The surface that this binder covered had two main parts: an exposed strand with a helix beside it, and a helical stretch near the end of the chain that offered hydrophobic side chains. It belonged to an HTH domain-containing protein from Halobacteria, and the binder was a nanobody of 124 residues.

The target sequence: MGEDCDVETVGSVLEDAVARSILVHARTESLSASALAERCDVSTVTIYRRLETLREHDLVVASTVPERDGNHYKAYRTNVRRLTVSLTEEGFELEIERKDTPADRFTTLIEEM

The starting nanobody: QVQLVETGGGLVQPGGSLRLSCTASGFTDDTHDDNWVRQAPGKGLEWLSGIGRSSNLKSYADSVKGRFTISRDNAKNTLYLQMNSLQPDDTAVYFCARLLVYLIDGPLTYEPYWGQGTQVTVSS

In silico complex, binder last:
Amino acid sequence: MGEDCDVETVGSVLEDAVARSILVHARTESLSASALAERCDVSTVTIYRRLETLREHDLVVASTVPERDGNHYKAYRTNVRRLTVSLTEEGFELEIERKDTPADRFTTLIEEM
Amino acid sequence: QVQLVETGGGLVQPGGSLRLSCTASGFTDDTHDDNWVRQAPGKGLEWLSGIGRSSNLKSYADSVKGRFTISRDNAKNTLYLQMNSLQPDDTAVYFCARLLVYLIDGPLTYEPYWGQGTQVTVSS
Repeated sequence: MGEDCDVETVGSVLEDAVARSILVHARTESLSASALAERCDVSTVTIYRRLETLREHDLVVASTVPERDGNHYKAYRTNVRRLTVSLTEEGFELEIERKDTPADRFTTLIEEM
Repeated sequence: QVQLVETGGGLVQPGGSLRLSCTASGFTDDTHDDNWVRQAPGKGLEWLSGIGRSSNLKSYADSVKGRFTISRDNAKNTLYLQMNSLQPDDTAVYFCARLLVYLIDGPLTYEPYWGQGTQVTVSS
């Protein structure tokens, strides 16, 4: 069980049209920053700014894609399956269901050994 | 070339605290998770905690949640584990592990790198 980001952070992400577009387009496939920029119709600089925030909160994860010519690039995939905001006696409660966590990724390594 | 070096282990009394450090060098990739893992005598590996390089998301195994805190100093390429309220069954060799993540032909592939380990012994 991990430490989640707060309601204010998720609210700012949901308010941001570019951040939402990234999360939607990378939902089922991993995309490079240039592919995201094309799909979202913004500059790559804009994409990188949003990816910094999304990666910081593990809402998007990056992987290295090695190419046959020895060059590598990064591909990004959405790591959020569900966001739930509840109003309870304790106030607003946010729950983020992620596709995977560091624990899940470590478990995958052990199972593939 | 690439290296992970743990320090900070030792002998401590029950209820005591230790802070482990893991310094990374030679890595050029930033698509990784950093993890703390331990192996008690005669037991298998137990994942304890993890954090991504670019991520503020910290994860803990139930066995250590509330007692252990993972943190990172990116400027020093150093991962930390603060261990409080240590008990005899926390006795183990503690490793840091860095998992590099690649996308090659569909599913993600992980390439693990391990430190040498540091012994933590909790005893009266």

Every structure and outcome here was computed, and none was measured in an experiment. Residues are numbered sequentially along each chain, without an antibody numbering scheme.

In the starting model, the binder's CDR1 and CDR3 loops met the target strand around T64, CDR2 lay by target R55, E56 and D58, and framework residues covered target F106. Each trial changed the best design so far, which we will call the baseline.

## Trial 1: S59G

We began in CDR2, where S59G removed a serine side chain that only grazed target M1, G2 and P102. The variant was predicted to perform on par with the baseline, and the mutation was not kept. Glycine made no lasting contact, so the serine was probably contributing little in this design.

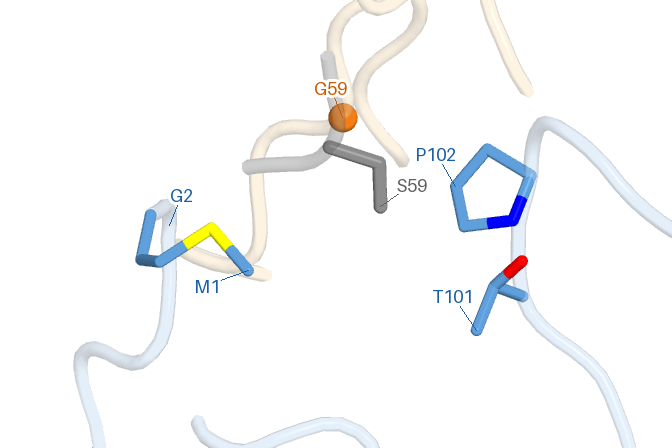
S59G is shown with the old side chain in gray, the new residue in orange, and target M1, G2, T101 and P102 in blue. In every panel, a dashed line is a polar contact in that particular model; only those that persist from model to model count as bonds in the text.

## Trial 2: L57K and L103V

L57K changed a CDR2 leucine resting against target D58 and R98. L103V shortened a CDR3 leucine that touched target V65 and shared a backbone hydrogen bond with T64. Predicted binding was far worse than that of the baseline. The variant could not be placed reliably on the target, so its contacts were unknown. A lysine near target R98 might have been repelled, but the two mutations could not be judged separately.

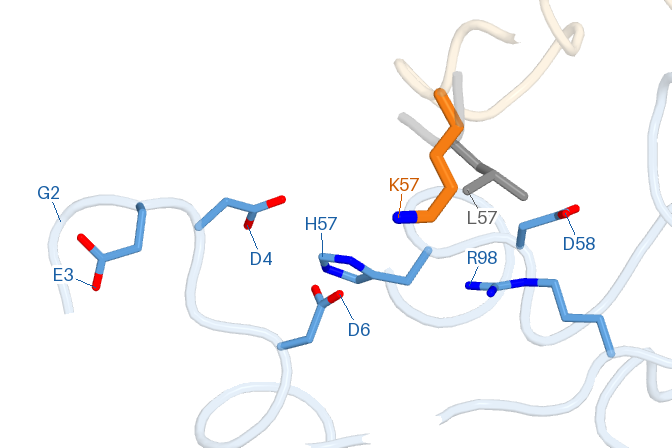
Binder mutation L57K is shown with target residues including E3, D4, D58 and R98.

## Trial 3: T31H

T31H replaced a CDR1 threonine that nestled against target A62, S63 and K74 and hydrogen-bonded to T64. The computed result was a loss. The binder shifted, with the histidine lying against target D58 and V61 and its backbone bonded to that of A62. Binder D30 also lost its salt bridge to target K74. The ring was probably too large for the space that threonine had occupied.

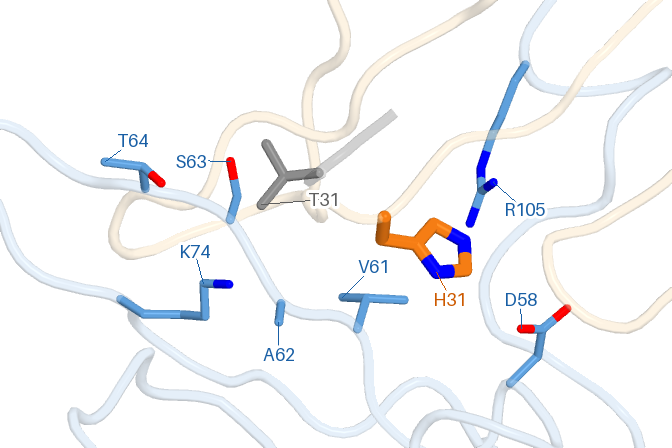
Binder mutation T31H is shown with target D58, V61, A62, S63, T64 and K74.

## Trial 4: T31L and S55N

T31L changed the same threonine, while S55N replaced a CDR2 serine that hydrogen-bonded to the backbone of target E56. Together they greatly weakened predicted binding. Leucine still touched target A62, S63 and K74, but had no hydroxyl for T64, and the asparagine found no stable partner. Binder N56 also lost its backbone bond to target E56. The missing hydroxyl may have mattered, although both loops were disturbed.

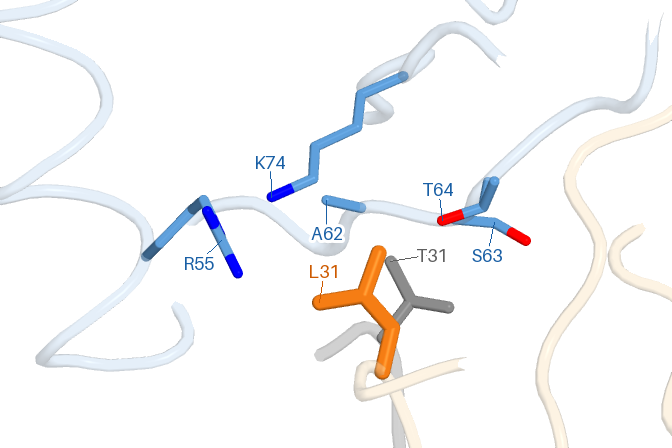
Binder mutation T31L is shown with target R55, A62, S63, T64 and K74.

## Trial 5: N35W and P112Y

N35W enlarged a CDR1 residue that brushed target P102 and F106, and P112Y replaced a CDR3 proline lying against target L109. This variant was predicted to perform worse than the baseline. The tryptophan reached target R105, F106 and L109, and the tyrosine stayed on L109, but binder T31 came away from target S63 and binder D33 from target P102. Making room for two large rings may have cost more than they offered.

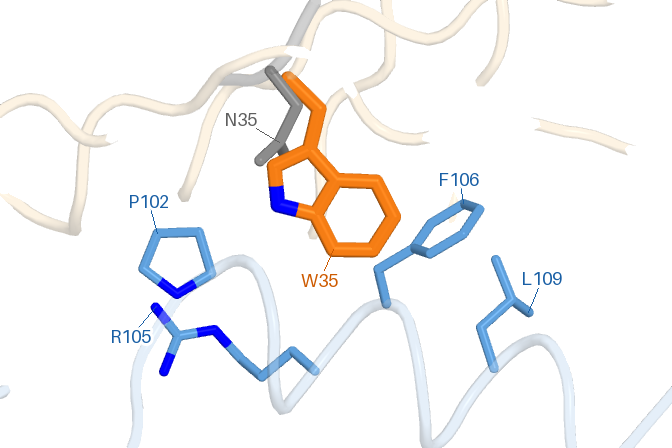
Binder mutation N35W is shown with target P102, R105, F106 and L109.

## Trial 6: S54N and L103F

S54N replaced a CDR2 serine that touched and hydrogen-bonded to target R55, and L103F enlarged the leucine beside target T64 and V65. Modelled binding was worse than the baseline's. The asparagine only skimmed target R55 and E56. The phenylalanine spread across target S30, S63, V65 and A75, but lost the backbone bond to T64. Either missing hydrogen bond could have contributed.

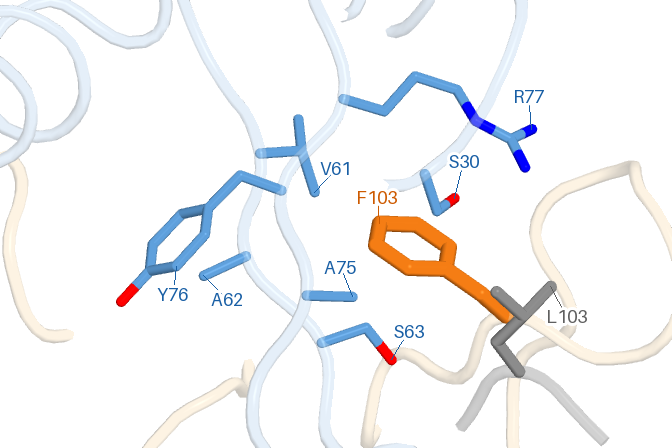
Binder mutation L103F is shown with target residues including S30, S63, A75 and R77.

## Trial 7: D30E

D30E added one carbon to a CDR1 aspartate that formed a salt bridge with target K74 and bonded through its backbone to target R55. The prediction was a loss. The glutamate moved to target S63 and T64, binder D29 took over the bridge to K74, and binder T31 lost its hydrogen bond to T64. Since the charge was unchanged, the extra length probably pushed the loop out of register.

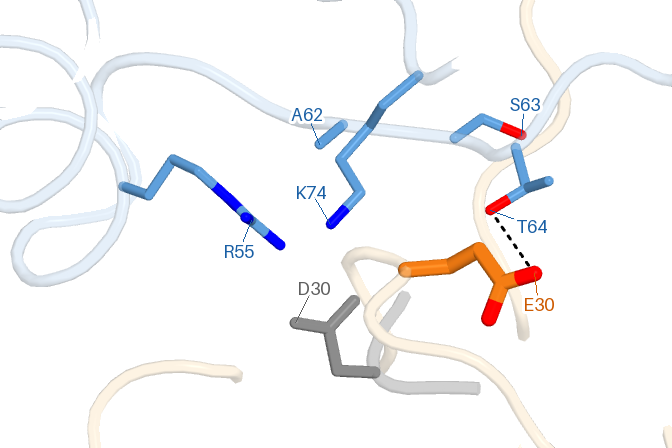
Binder mutation D30E is shown with target R55, A62, S63, T64 and K74.

## Trial 8: D29Y

Next door, D29Y replaced an aspartate that hydrogen-bonded to target T64. The mutation strengthened predicted binding, and this variant became the baseline. The tyrosine lay against target T64 and H72, and binder T31 gained a hydrogen bond to the T64 backbone. An aromatic ring probably suited this patch because it could cover both residues without the cost of stripping water from a charge.

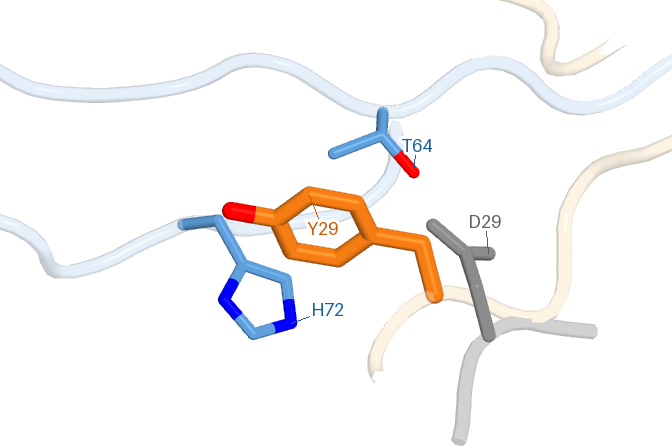
Binder mutation D29Y is shown with target T64 and H72.

## Trial 9: Y102L

In CDR3, Y102L replaced a tyrosine that leaned on target T64. Computed binding was better than that of the baseline, so Y102L was carried forward with D29Y. The leucine made only glancing contact with target S63 and T64, which left the gain unexplained.

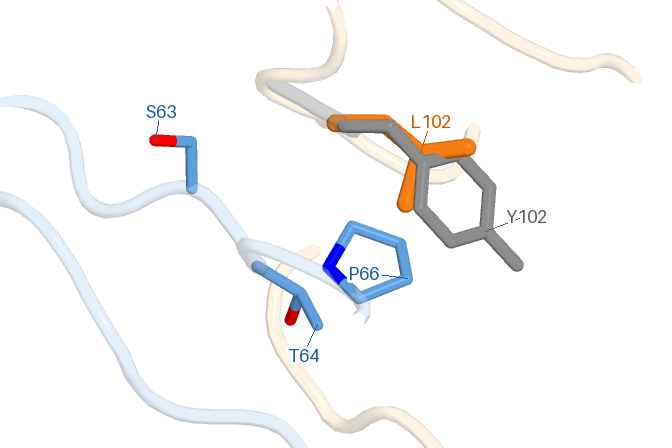
Binder mutation Y102L is shown with target S63, T64 and P66.

## Trial 10: D33L

D33L replaced a CDR1 aspartate that sat against target P102 and R105 and formed a salt bridge with the arginine. The predicted effect on binding was a loss. Leucine still touched R105, but the bridge and the P102 contact were gone. This position apparently needed a negative charge to answer the arginine.

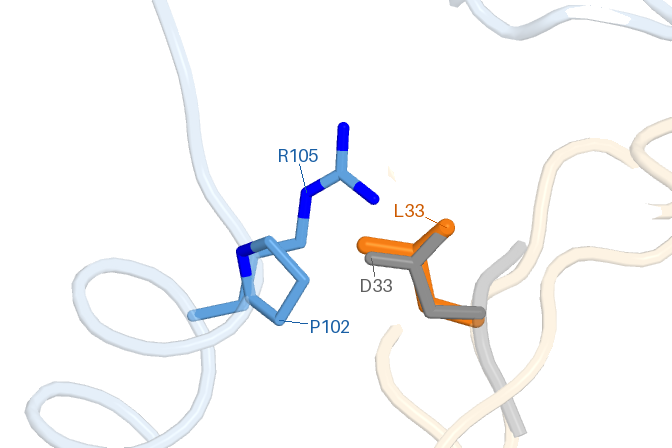
Binder mutation D33L is shown with target P102 and R105.

## Trial 11: L108D

L108D made the opposite exchange, at a CDR3 leucine resting on target R77. It weakened binding in the prediction. The aspartate formed a salt bridge with R77 and a hydrogen bond to target S63, yet binder S54, S55 and N56 lost hydrogen bonds to target R55 and E56. The new charge pair may have been outweighed by those losses in CDR2.

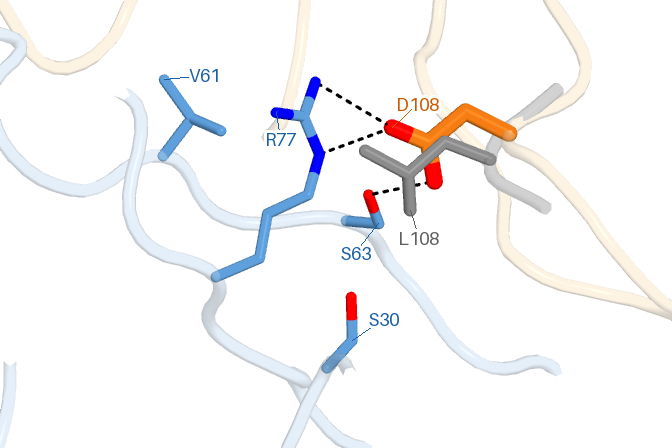
Binder mutation L108D is shown with target S30, V61, S63 and R77.

## Trial 12: L57T and Y110R

L57T shortened the leucine that now touched target E3, D4, D58 and R98. Y110R replaced a CDR3 tyrosine that lay on target R105 and hydrogen-bonded to D100. The variant was predicted to perform far worse than the baseline, and no dependable arrangement of the complex emerged. Lost leucine packing and repulsion between the new arginine and target R105 were both plausible causes.

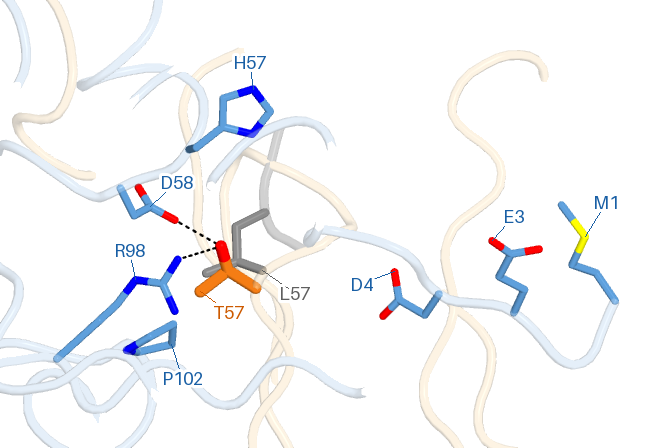
Binder mutation L57T is shown with target residues including E3, D4, D58 and R98.

## Trial 13: S55G and V101I

S55G removed the serine bonded to the backbone of target E56. V101I enlarged a CDR3 valine that touched target S63 and paired with the backbone of T64. Predicted binding was better than the baseline's, and both mutations were carried forward.

Isoleucine kept those contacts and also reached target V61 and R105, while glycine had no regular partner. Binder D30 gained a salt bridge to target R55 as binder S54 let go of that arginine. Fuller packing along the strand, a more flexible CDR2, or both could have been responsible.

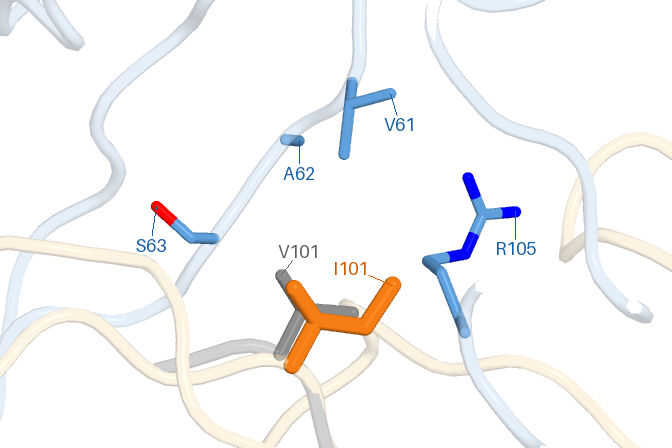
Binder mutation V101I is shown with target V61, A62, S63 and R105.

## Trial 14: S59M

S59M revisited a serine that by now touched target A103 and hydrogen-bonded to its backbone. The computed outcome was a loss. Methionine lay against target T101 and A103 without that bond. Since glycine had been tolerated here in the starting design, the trouble may have been bulk as much as the missing hydroxyl.

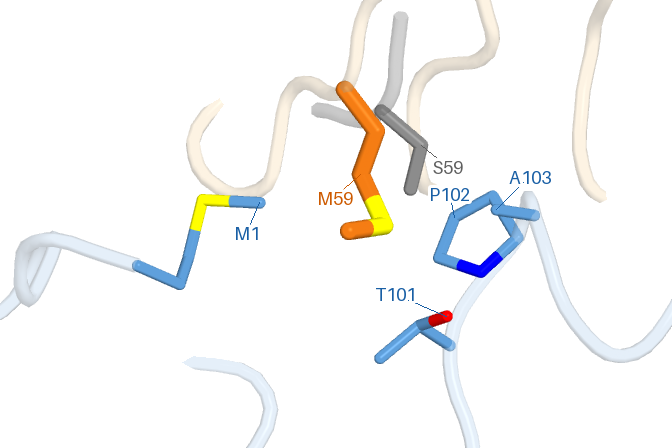
Binder mutation S59M is shown with target M1, T101, P102 and A103.

## Trial 15: P112Y

P112Y, this time alone, replaced the proline against target L109. The mutation weakened modelled binding. Tyrosine touched target F106 and L109 and bonded to the backbone of R105, but binder L99 lost contact with L109, and binder Y110 with target T108. The ring probably crowded its neighbours, which would also fit the outcome of trial 5.

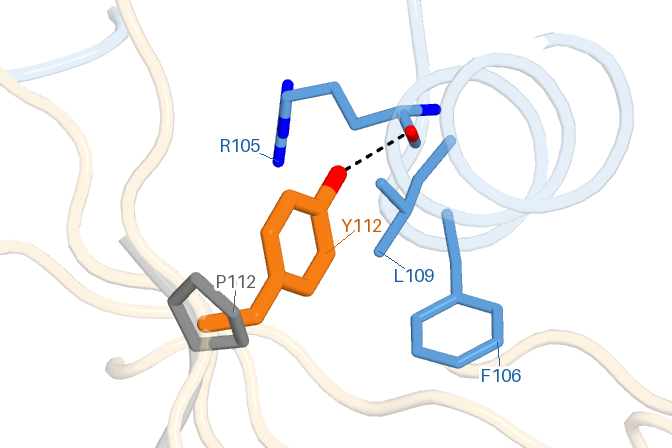
Binder mutation P112Y is shown with target R105, F106 and L109.

## Trial 16: Y29H and L57E

Y29H changed the ring lying on target T64 and H72. L57E replaced the leucine that sat among target D58, R98 and P102, its backbone bonded to D58. The variant was predicted to fare far worse than the baseline, and its position on the target was too uncertain to read. Glutamate may have been repelled by target D58. Every variant with a polar replacement for binder L57 had ended this way, though always with a second mutation present.

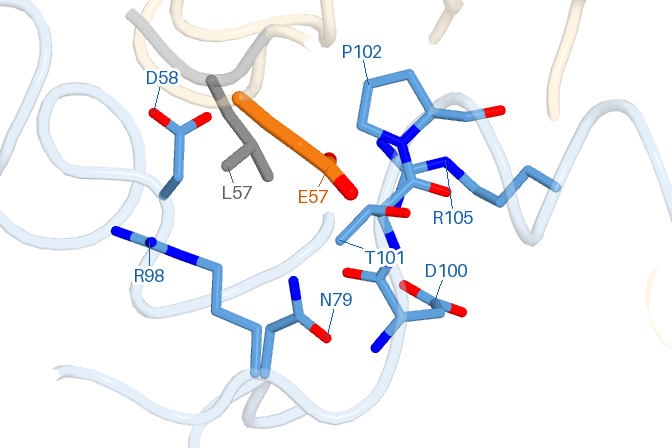
Binder mutation L57E is shown with the variant laid onto the earlier design's pose, near target D58, R98, D100 and P102.

## Trial 17: G50M

G50M added a long side chain at a CDR2 glycine that scarcely reached target P102. The prediction was a large loss. Methionine pressed against P102, while binder D30 lost its salt bridge to target R55 and binder S54 its hydrogen bond to target D58. The side chain may have acted as a wedge where the two proteins needed to sit close.

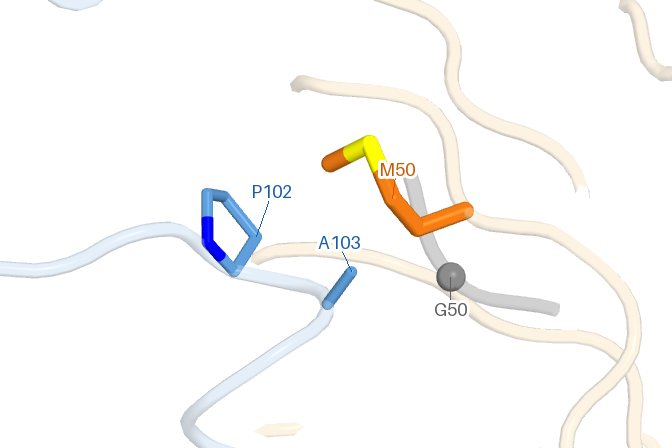
Binder mutation G50M is shown with target P102 and A103.

## Trial 18: N56Q

N56Q lengthened a CDR2 asparagine that hydrogen-bonded to the backbone of target E56. It left predicted binding about as it was, and the baseline stayed. Glutamine made only faint contact with target D4, E56, H57 and D58, suggesting that the original bond had been worth little.

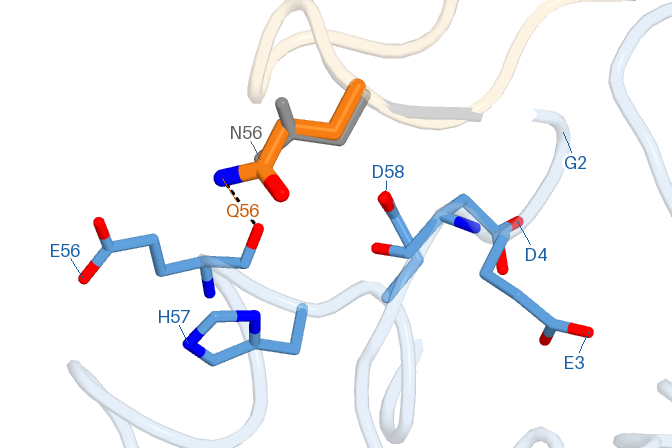
Binder mutation N56Q is shown with target residues including D4, E56, H57 and D58.

## The design and its target

The best design in the series carried D29Y, S55G, V101I and Y102L. It was predicted to bind far better than the start, and its interface was modelled with confidence.

Its sequence: QVQLVETGGGLVQPGGSLRLSCTASGFTYDTHDDNWVRQAPGKGLEWLSGIGRSGNLKSYADSVKGRFTISRDNAKNTLYLQMNSLQPDDTAVYFCARLLILLIDGPLTYEPYWGQGTQVTVSS

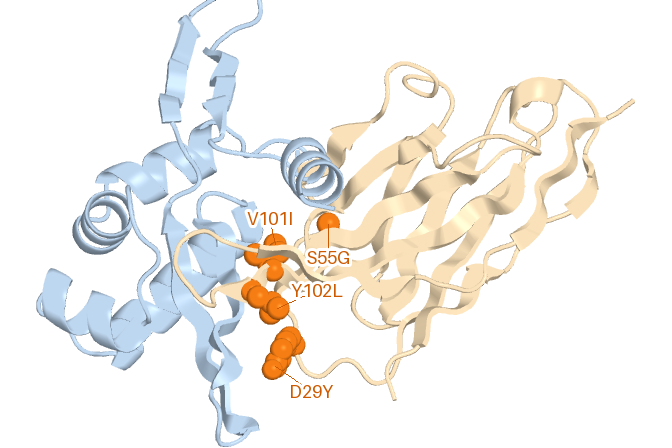
The whole final complex is shown with the target in pale blue, the binder in pale orange, and the side chains that differ from the start as orange spheres.

So what did this target want from a binder? Along its strand, the predictions favored a tyrosine at binder position 29 over target T64 and H72, and a small hydrogen-bonding threonine at 31. They favored aliphatic residues at binder 101 and 103, with backbones paired to target T64, and leucine over tyrosine at 102. Aspartates at binder 30 and 33 met the target's positive charges, the first at R55 and K74 and the second at R105.

On the target helix bearing F106 and L109, the favored design offered a hydrophobic face made of binder V37, W47, L99, P112 and W114, of which only P112 was varied. In CDR2, the predictions favored keeping L57 against target D58, R98 and P102, though that evidence came only from paired mutations.

They argued against bulk at binder positions 31, 50, 59 and 112, a longer acid at 30, loss of the charge at 33, and aspartate at 108. Above all, they favored side chains that fitted the space available, because a new contact often came at the price of others elsewhere.